Substitutions in a nanobody against a bacterial FMN hydrolase

The target, a bacterial FMN hydrolase / 5-amino-6-(5-phospho-D-ribitylamino)uracil phosphatase: MIHRAVIFDLGGVVLGSPLHAIAAYERELGIAEGFVNRRVAESGAQGAWARLERGELEMERFFREFESECATAGAAIDAREMFERMSEATLPRPEMIEAIRRIRGSGLRAAALTNNWVSEGEPARELAPLFDVFIESSVVGLRKPDPRIYRLACERLGVEPPEAAFLDDIGSNLKAARALGMATIKVVDPGQALRELERLLGLRLLG

The starting binder, a nanobody (VHH): QVQLVESGGGLVQPGRSLRLSCAASGYTLSGKDDAWYRQAPGKQRELVASIIGSRFITYADSVKGRFTISRDNGKNTVYLQMNSLKPEDTAVYYCNVDAGKYWGQGTQVTVSS

This is the structural model for those sequences.
Amino acid sequence: MIHRAVIFDLGGVVLGSPLHAIAAYERELGIAEGFVNRRVAESGAQGAWARLERGELEMERFFREFESECATAGAAIDAREMFERMSEATLPRPEMIEAIRRIRGSGLRAAALTNNWVSEGEPARELAPLFDVFIESSVVGLRKPDPRIYRLACERLGVEPPEAAFLDDIGSNLKAARALGMATIKVVDPGQALRELERLLGLRLLG
Amino acid sequence: QVQLVESGGGLVQPGRSLRLSCAASGYTLSGKDDAWYRQAPGKQRELVASIIGSRFITYADSVKGRFTISRDNGKNTVYLQMNSLKPEDTAVYYCNVDAGKYWGQGTQVTVSS
Repeated sequence: MIHRAVIFDLGGVVLGSPLHAIAAYERELGIAEGFVNRRVAESGAQGAWARLERGELEMERFFREFESECATAGAAIDAREMFERMSEATLPRPEMIEAIRRIRGSGLRAAALTNNWVSEGEPARELAPLFDVFIESSVVGLRKPDPRIYRLACERLGVEPPEAAFLDDIGSNLKAARALGMATIKVVDPGQALRELERLLGLRLLG
Repeated sequence: QVQLVESGGGLVQPGRSLRLSCAASGYTLSGKDDAWYRQAPGKQRELVASIIGSRFITYADSVKGRFTISRDNGKNTVYLQMNSLKPEDTAVYYCNVDAGKYWGQGTQVTVSS
């Protein structure tokens, strides 16, 4: 297997995971752990969260619609506050950033592929210089796990899917990448993920 | 034709300061990934500080609070201000830009009593 490119998720991979902030918020409100995640999953492609990530909703309208979805499902939340907490928790991971530099320094190409939303002064967009290709779901109007966004990433990288490795912390996103023939690594923590990536690429990415 | 020229290294006593400069030509530093690395004899090269875009600044734990990275876009130069230098800071310091692609020649910093 000769891989020519690596595709990275941002949240929970290159950045800290927003999931801990969501879980802490759920505990503070006394609602069931995982409620928000289940709400997003159950609403599917037509839910407010998926529409936000495709760039189809403005943030203010998203807050109202998502709060309504949650209320119908049994929990009152403050979506604006939850998103502020998520943003505060998603800090860059130095070891992942260094690995990206080593990958590109070795002659391989690197891409970011993130499900995101349009917001003023989005800090994650400032990571774009680390990558050869930077794909935002809200800009292209497609989101993971839609196969079309993975194909778009490969097209912009100039590779076929089997020539790419894909790192993400969400199982359904990994499953979609595997279905296209990509090598996949589920990120539990940076050390684990980078050891797997070292074996796959034959590069030293840790230390 | 990217060229990076580091300067500002030297021999100093512990507790003193140095300021390193990396002047770039053939590459515009503004809004990019610019970094300082160092390598002591017999050791692996390690990240010291980086600035990504306009605001993502990272420091190695060993230099936090003592070193400051900055960029002067008008001079197309990235700096490393090194205060409270310690013998363990002794190394060749390298400028790196474009996420690992371009490296300078290195400048020696020696901290010795």

The site is mostly helical, covering target residues from P94 to G105 and from P123 to L130, with loop residues P92, G121, R204 and G207 alongside. It mixes nonpolar side chains, including I97, L127 and L130, with the charged E98, R101, R104 and E126. All structures and binding effects here are computed, and none is measured. Numbering runs sequentially along each chain and follows no antibody scheme.

In the starting binder, CDR2 residues I52 and F56 cover nonpolar surface, while S54 and R55 meet target E126. Binder D33 in CDR1 and S50 in CDR2 both engage target R101, and CDR3 residues D98, A99 and K101 lie by target R104. From the framework, Y37 and Q44 hydrogen-bond to target E98 and R204, respectively. Each variant is built on, and compared with, the best design so far, called the working design.

I52N, in CDR2, is predicted to bind far worse than the starting design. The isoleucine rests against target I97, L127 and L130, and with asparagine no reliable binding pose emerges. The two side chains are similar in size, so the likely problem is a polar amide placed among hydrocarbon groups that offer it no hydrogen bonds. The starting sequence remains the working design.

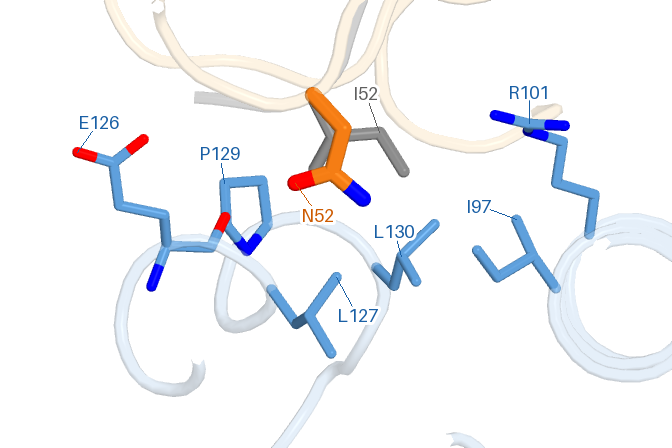
I52N laid onto the earlier design's pose, with the old side chain in gray, the new one in orange and target residues, including I97, L127 and L130, in blue. In every panel, a dashed line is a polar contact in that particular model; a bond that most other predictions lack is treated as absent in the text.

D34N+F56V scores above the working design. Binder position 34, in CDR1, makes no consistent target contact as either residue. In CDR2, valine keeps the phenylalanine's contacts with target P92, E126 and L127 but no longer reaches P123. Elsewhere, binder K101 is no longer close to the like-charged target R104, while binder Q44 and A99 lose their packing against target R204 and L130, respectively. These contacts do not clearly explain the gain, and neither substitution can be credited alone. Both are carried forward.

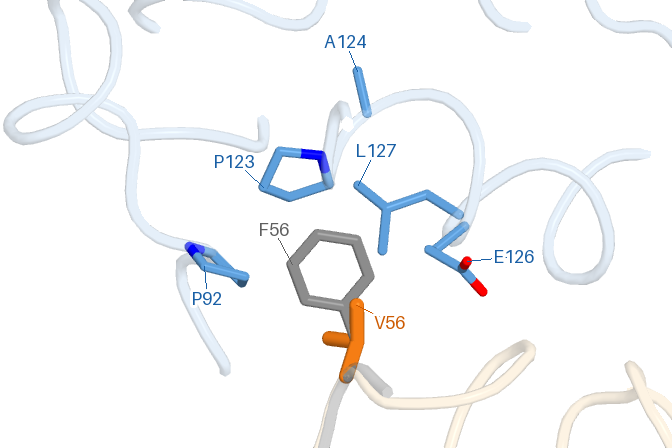
F56V beside target P92, P123, E126 and L127.

With V56Y+T58F, both in CDR2, predicted affinity rises. Tyrosine keeps the valine's contacts, restores the one with target P123 and adds a hydrogen bond to that proline's backbone. Binder T58 only grazes target P94 and I97, whereas phenylalanine lies against both and against P92. Binder A99 trades contact with target R101 for L130, and binder R55 loses its hydrogen bond to the backbone of target G121. Aromatic rings fit well against prolines, which plausibly accounts for the gain, though the share of each substitution is unknown. The pair joins the working design.

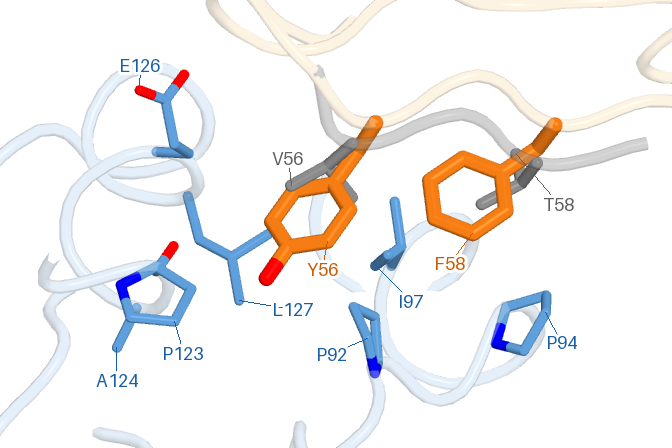
V56Y+T58F with target P92, P94, I97, P123, E126 and L127.

S50E is expected to hurt badly. The CDR2 serine hydrogen-bonds to target R101. Glutamate packs against that arginine and forms a salt bridge with it, and binder Y37 and N96 gain hydrogen bonds to it too. The contacts look favorable and do not explain the result. One possibility is that the longer, charged side chain costs more to fit and to strip of water than the salt bridge repays. S50 stays.

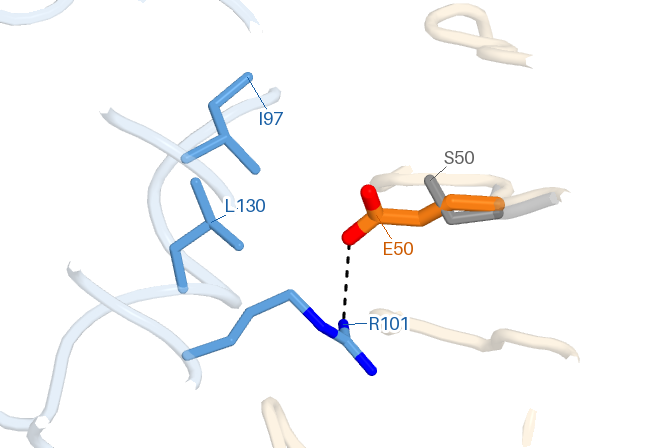
S50E near target I97, R101 and L130.

The CDR2 pair I52T+S54T scores far below the working design. The variant has no dependable pose, so only the original contacts can be read: binder I52 on target I97, L127 and L130, and binder S54 hydrogen-bonded to target E126 through backbone and side chain. A smaller, more polar residue at 52 probably suits that patch poorly, as I52N suggests, but the added methyl at 54 may contribute. Neither substitution is kept.

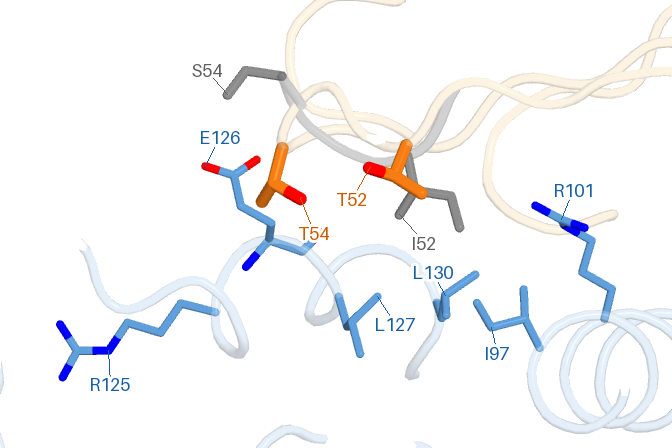
I52T+S54T laid onto the earlier design's pose, with target I97, E126, L127 and L130.

Predicted affinity falls with F58V+K101R. In CDR2, valine loses the ring's contacts with target P92, P94 and I97 and makes no lasting ones of its own. In CDR3, arginine gains a salt bridge to target D132 but, like lysine, holds a positive charge near target R104. Binder A99 also picks up contact with target R101. The lost nonpolar packing is the likelier cause, although the two effects are not separated. The working design is unchanged.

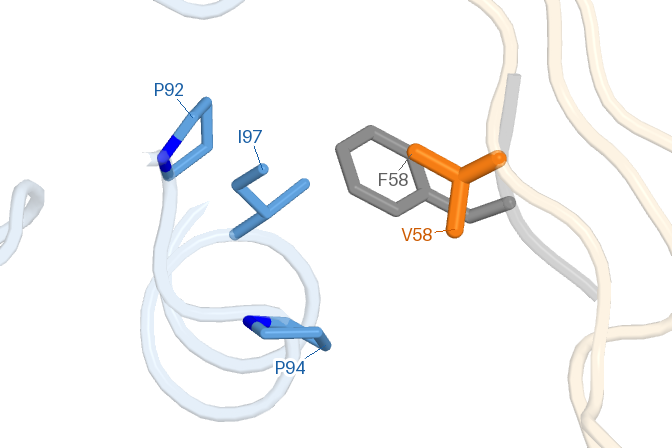
F58V facing target P92, P94 and I97.

S50T is predicted to be very harmful. Threonine keeps the serine's hydrogen bond to target R101 and adds packing against it, so no lost contact accounts for the drop. The side chains differ by just a methyl group, which suggests that this CDR2 position has little room for extra bulk or branching. Serine is retained.

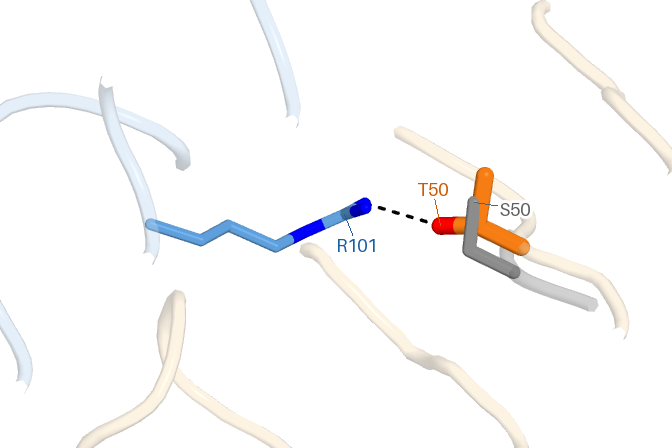
S50T next to target R101.

Y56D, in CDR2, is predicted to bind much worse. The tyrosine spans target P92, P123, E126 and L127 and hydrogen-bonds to the backbone of P123, while the aspartate variant cannot be placed with confidence. Losing the ring is unlikely to be the whole reason, since valine here was part of an improved design. More likely, a carboxylate is ill suited to a largely nonpolar surface beside the negative target E126. The substitution is dropped.

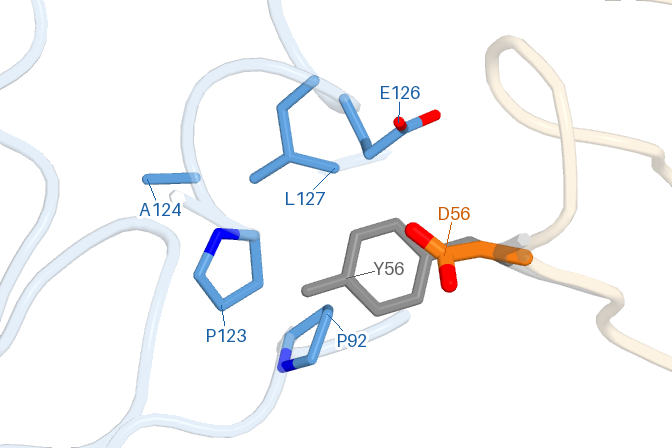
Y56D laid onto the earlier design's pose, among target P92, P123, E126 and L127.

With S50F+R55M, both in CDR2, predicted affinity falls steeply. Phenylalanine gives up the serine's hydrogen bond to target R101 and leans on target I97, while binder F58 loses contact with target P92 and I97. Methionine keeps the arginine's packing against target E126 and adds P123. A few contacts appear elsewhere, including binder I52 with target P129. The new ring may crowd F58 off its patch, but a cost from R55M cannot be excluded. Both are left behind.

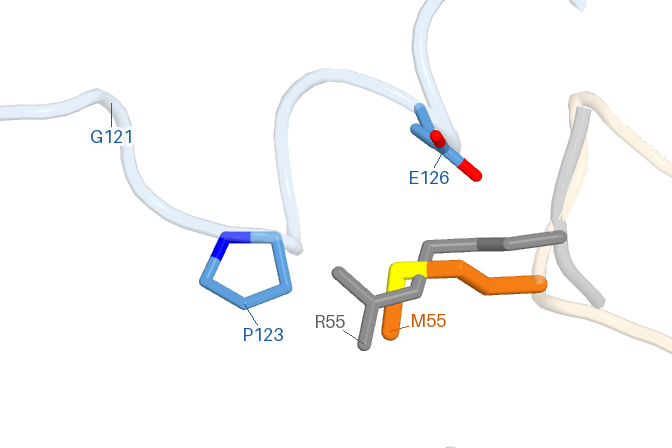
R55M with target G121, P123 and E126.

S54L+G100L is predicted to be harmless, scoring about level with the working design. In CDR2, leucine loses the serine's hydrogen bonds to target E126 and hardly reaches it, though the backbone of binder R55 now bonds to that glutamate. In CDR3, the glycine only brushes target R101 and G105, whereas leucine settles against both and against R102. Binder A99 shifts its contact from target L130 to R101. A loss and a gain may cancel, or both may be minor. The working design keeps S54 and G100.

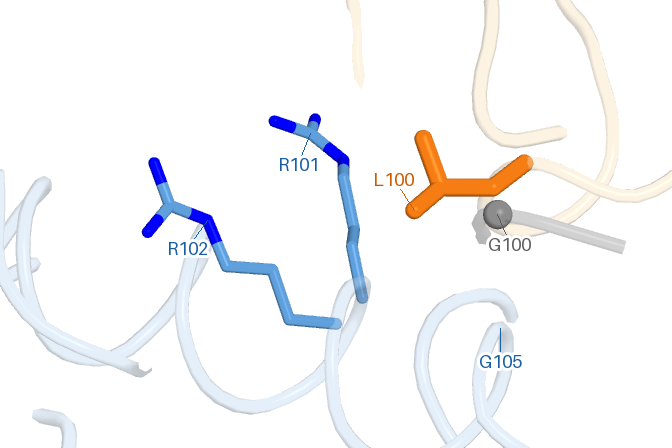
G100L alongside target R101, R102 and G105.

K101I, in CDR3, is expected to help. The binder's lysine puts a positive charge close to target R104, and isoleucine packs against that arginine instead. As a lone substitution it earns the credit, probably by removing repulsion and offering nonpolar surface to the arginine's hydrocarbon stem. This reading is compatible with the earlier K101R, which kept the charge in a variant that scored lower. K101I enters the working design.

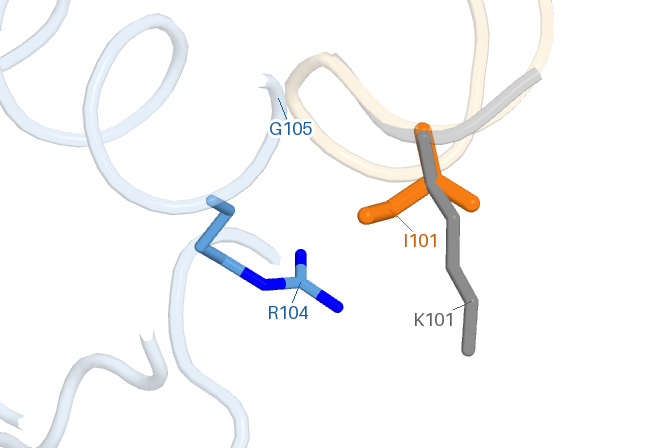
K101I beside target R104 and G105.

D33E+G53R scores far below the updated working design. Binder D33, in CDR1, forms a salt bridge with target R101 and touches L130, while G53, in CDR2, makes only glancing contact with target E126. No trustworthy pose is found for the variant. Glutamate keeps the charge but may be too long for the same geometry, and arginine may crowd the loop or disturb a backbone shape that glycine allows. Either could be responsible, and neither is adopted.

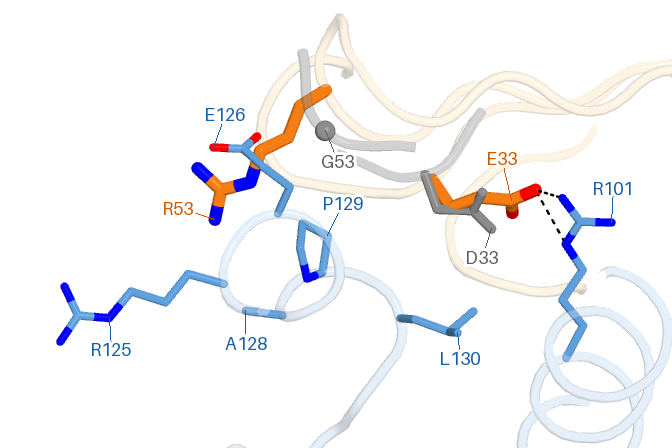
D33E+G53R with target R101, E126, P129 and L130.

For A99V, in CDR3, predicted binding is far weaker. The alanine's methyl group sits against target R104 and L130, and the valine variant yields no reliable pose. Valine is also nonpolar, so size and branching are the probable difficulty: the space seems to fit a methyl and little more. Alanine stays.

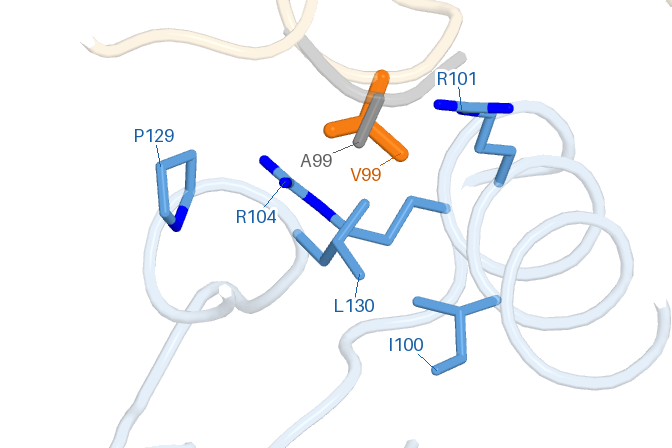
A99V among target I100, R101, R104, P129 and L130.

S50Y is expected to hurt severely. Tyrosine contacts target I97 in place of the serine's hydrogen bond to target R101. Binder Y37 and N96 gain hydrogen bonds to that arginine, but binder D98 loses its backbone hydrogen bond to target R104. Acidic, polar and aromatic replacements at this CDR2 position all score poorly, and all are larger than serine, so limited space is the simplest inference. The working design stands.

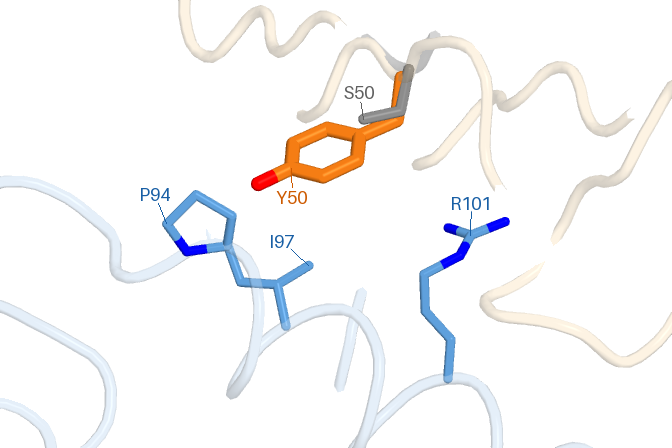
S50Y near target P94, I97 and R101.

D33Q+F58T is predicted to bind far worse. In CDR1, glutamine removes the charge behind the salt bridge to target R101. In CDR2, threonine removes the ring covering target P92, P94 and I97. The variant's pose is too uncertain to show new contacts. Earlier designs held a pose with T58, which casts suspicion on D33Q, although it is not tested alone. Neither is carried forward.

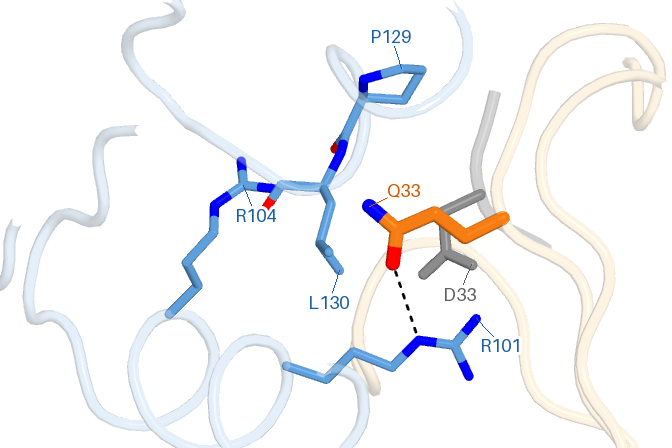
D33Q with target R101, R104, P129 and L130.

The best design overall is D34N+F56Y+T58F+K101I relative to the start, with position 56 reached by way of valine. It is predicted to bind far better than the starting nanobody, and its interface is modelled with confidence.

The final sequence: QVQLVESGGGLVQPGRSLRLSCAASGYTLSGKDNAWYRQAPGKQRELVASIIGSRYIFYADSVKGRFTISRDNGKNTVYLQMNSLKPEDTAVYYCNVDAGIYWGQGTQVTVSS

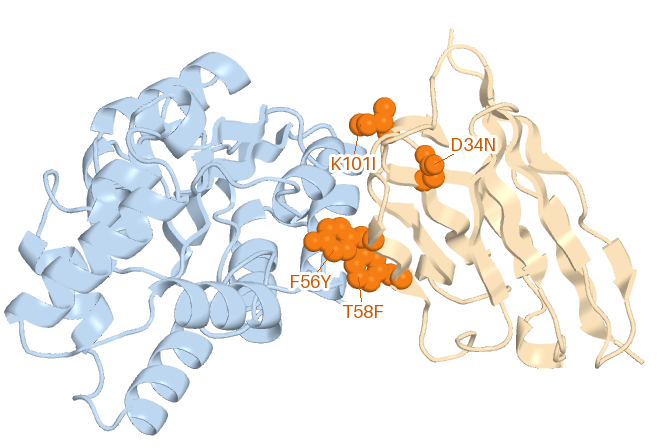
The whole final complex, with the target in pale blue, the binder in pale orange and the side chains that differ from the start as orange spheres.

Against this target, the predictions favor a CDR2 that covers the nonpolar surface. That means aliphatic I52 on target I97, L127 and L130, with aromatic Y56 and F58, which helped as a pair, over target P92, P94 and P123. Around this core, the best design keeps polar partners for the target's charges: binder D33 and S50 for target R101, binder D98 for target R104, and binder Y37 for target E98. Binder S54 bonds to target E126 but appears replaceable, at least together with G100L. At binder position 101, beside target R104, nonpolar isoleucine is preferred to lysine.

The predictions disfavor polar residues at binder position 52, an acid at 56, and added bulk at S50 or A99, even where a larger residue at 50 makes extra contacts. On the weaker evidence of paired substitutions, they also disfavor replacing D33 or removing the ring at 58.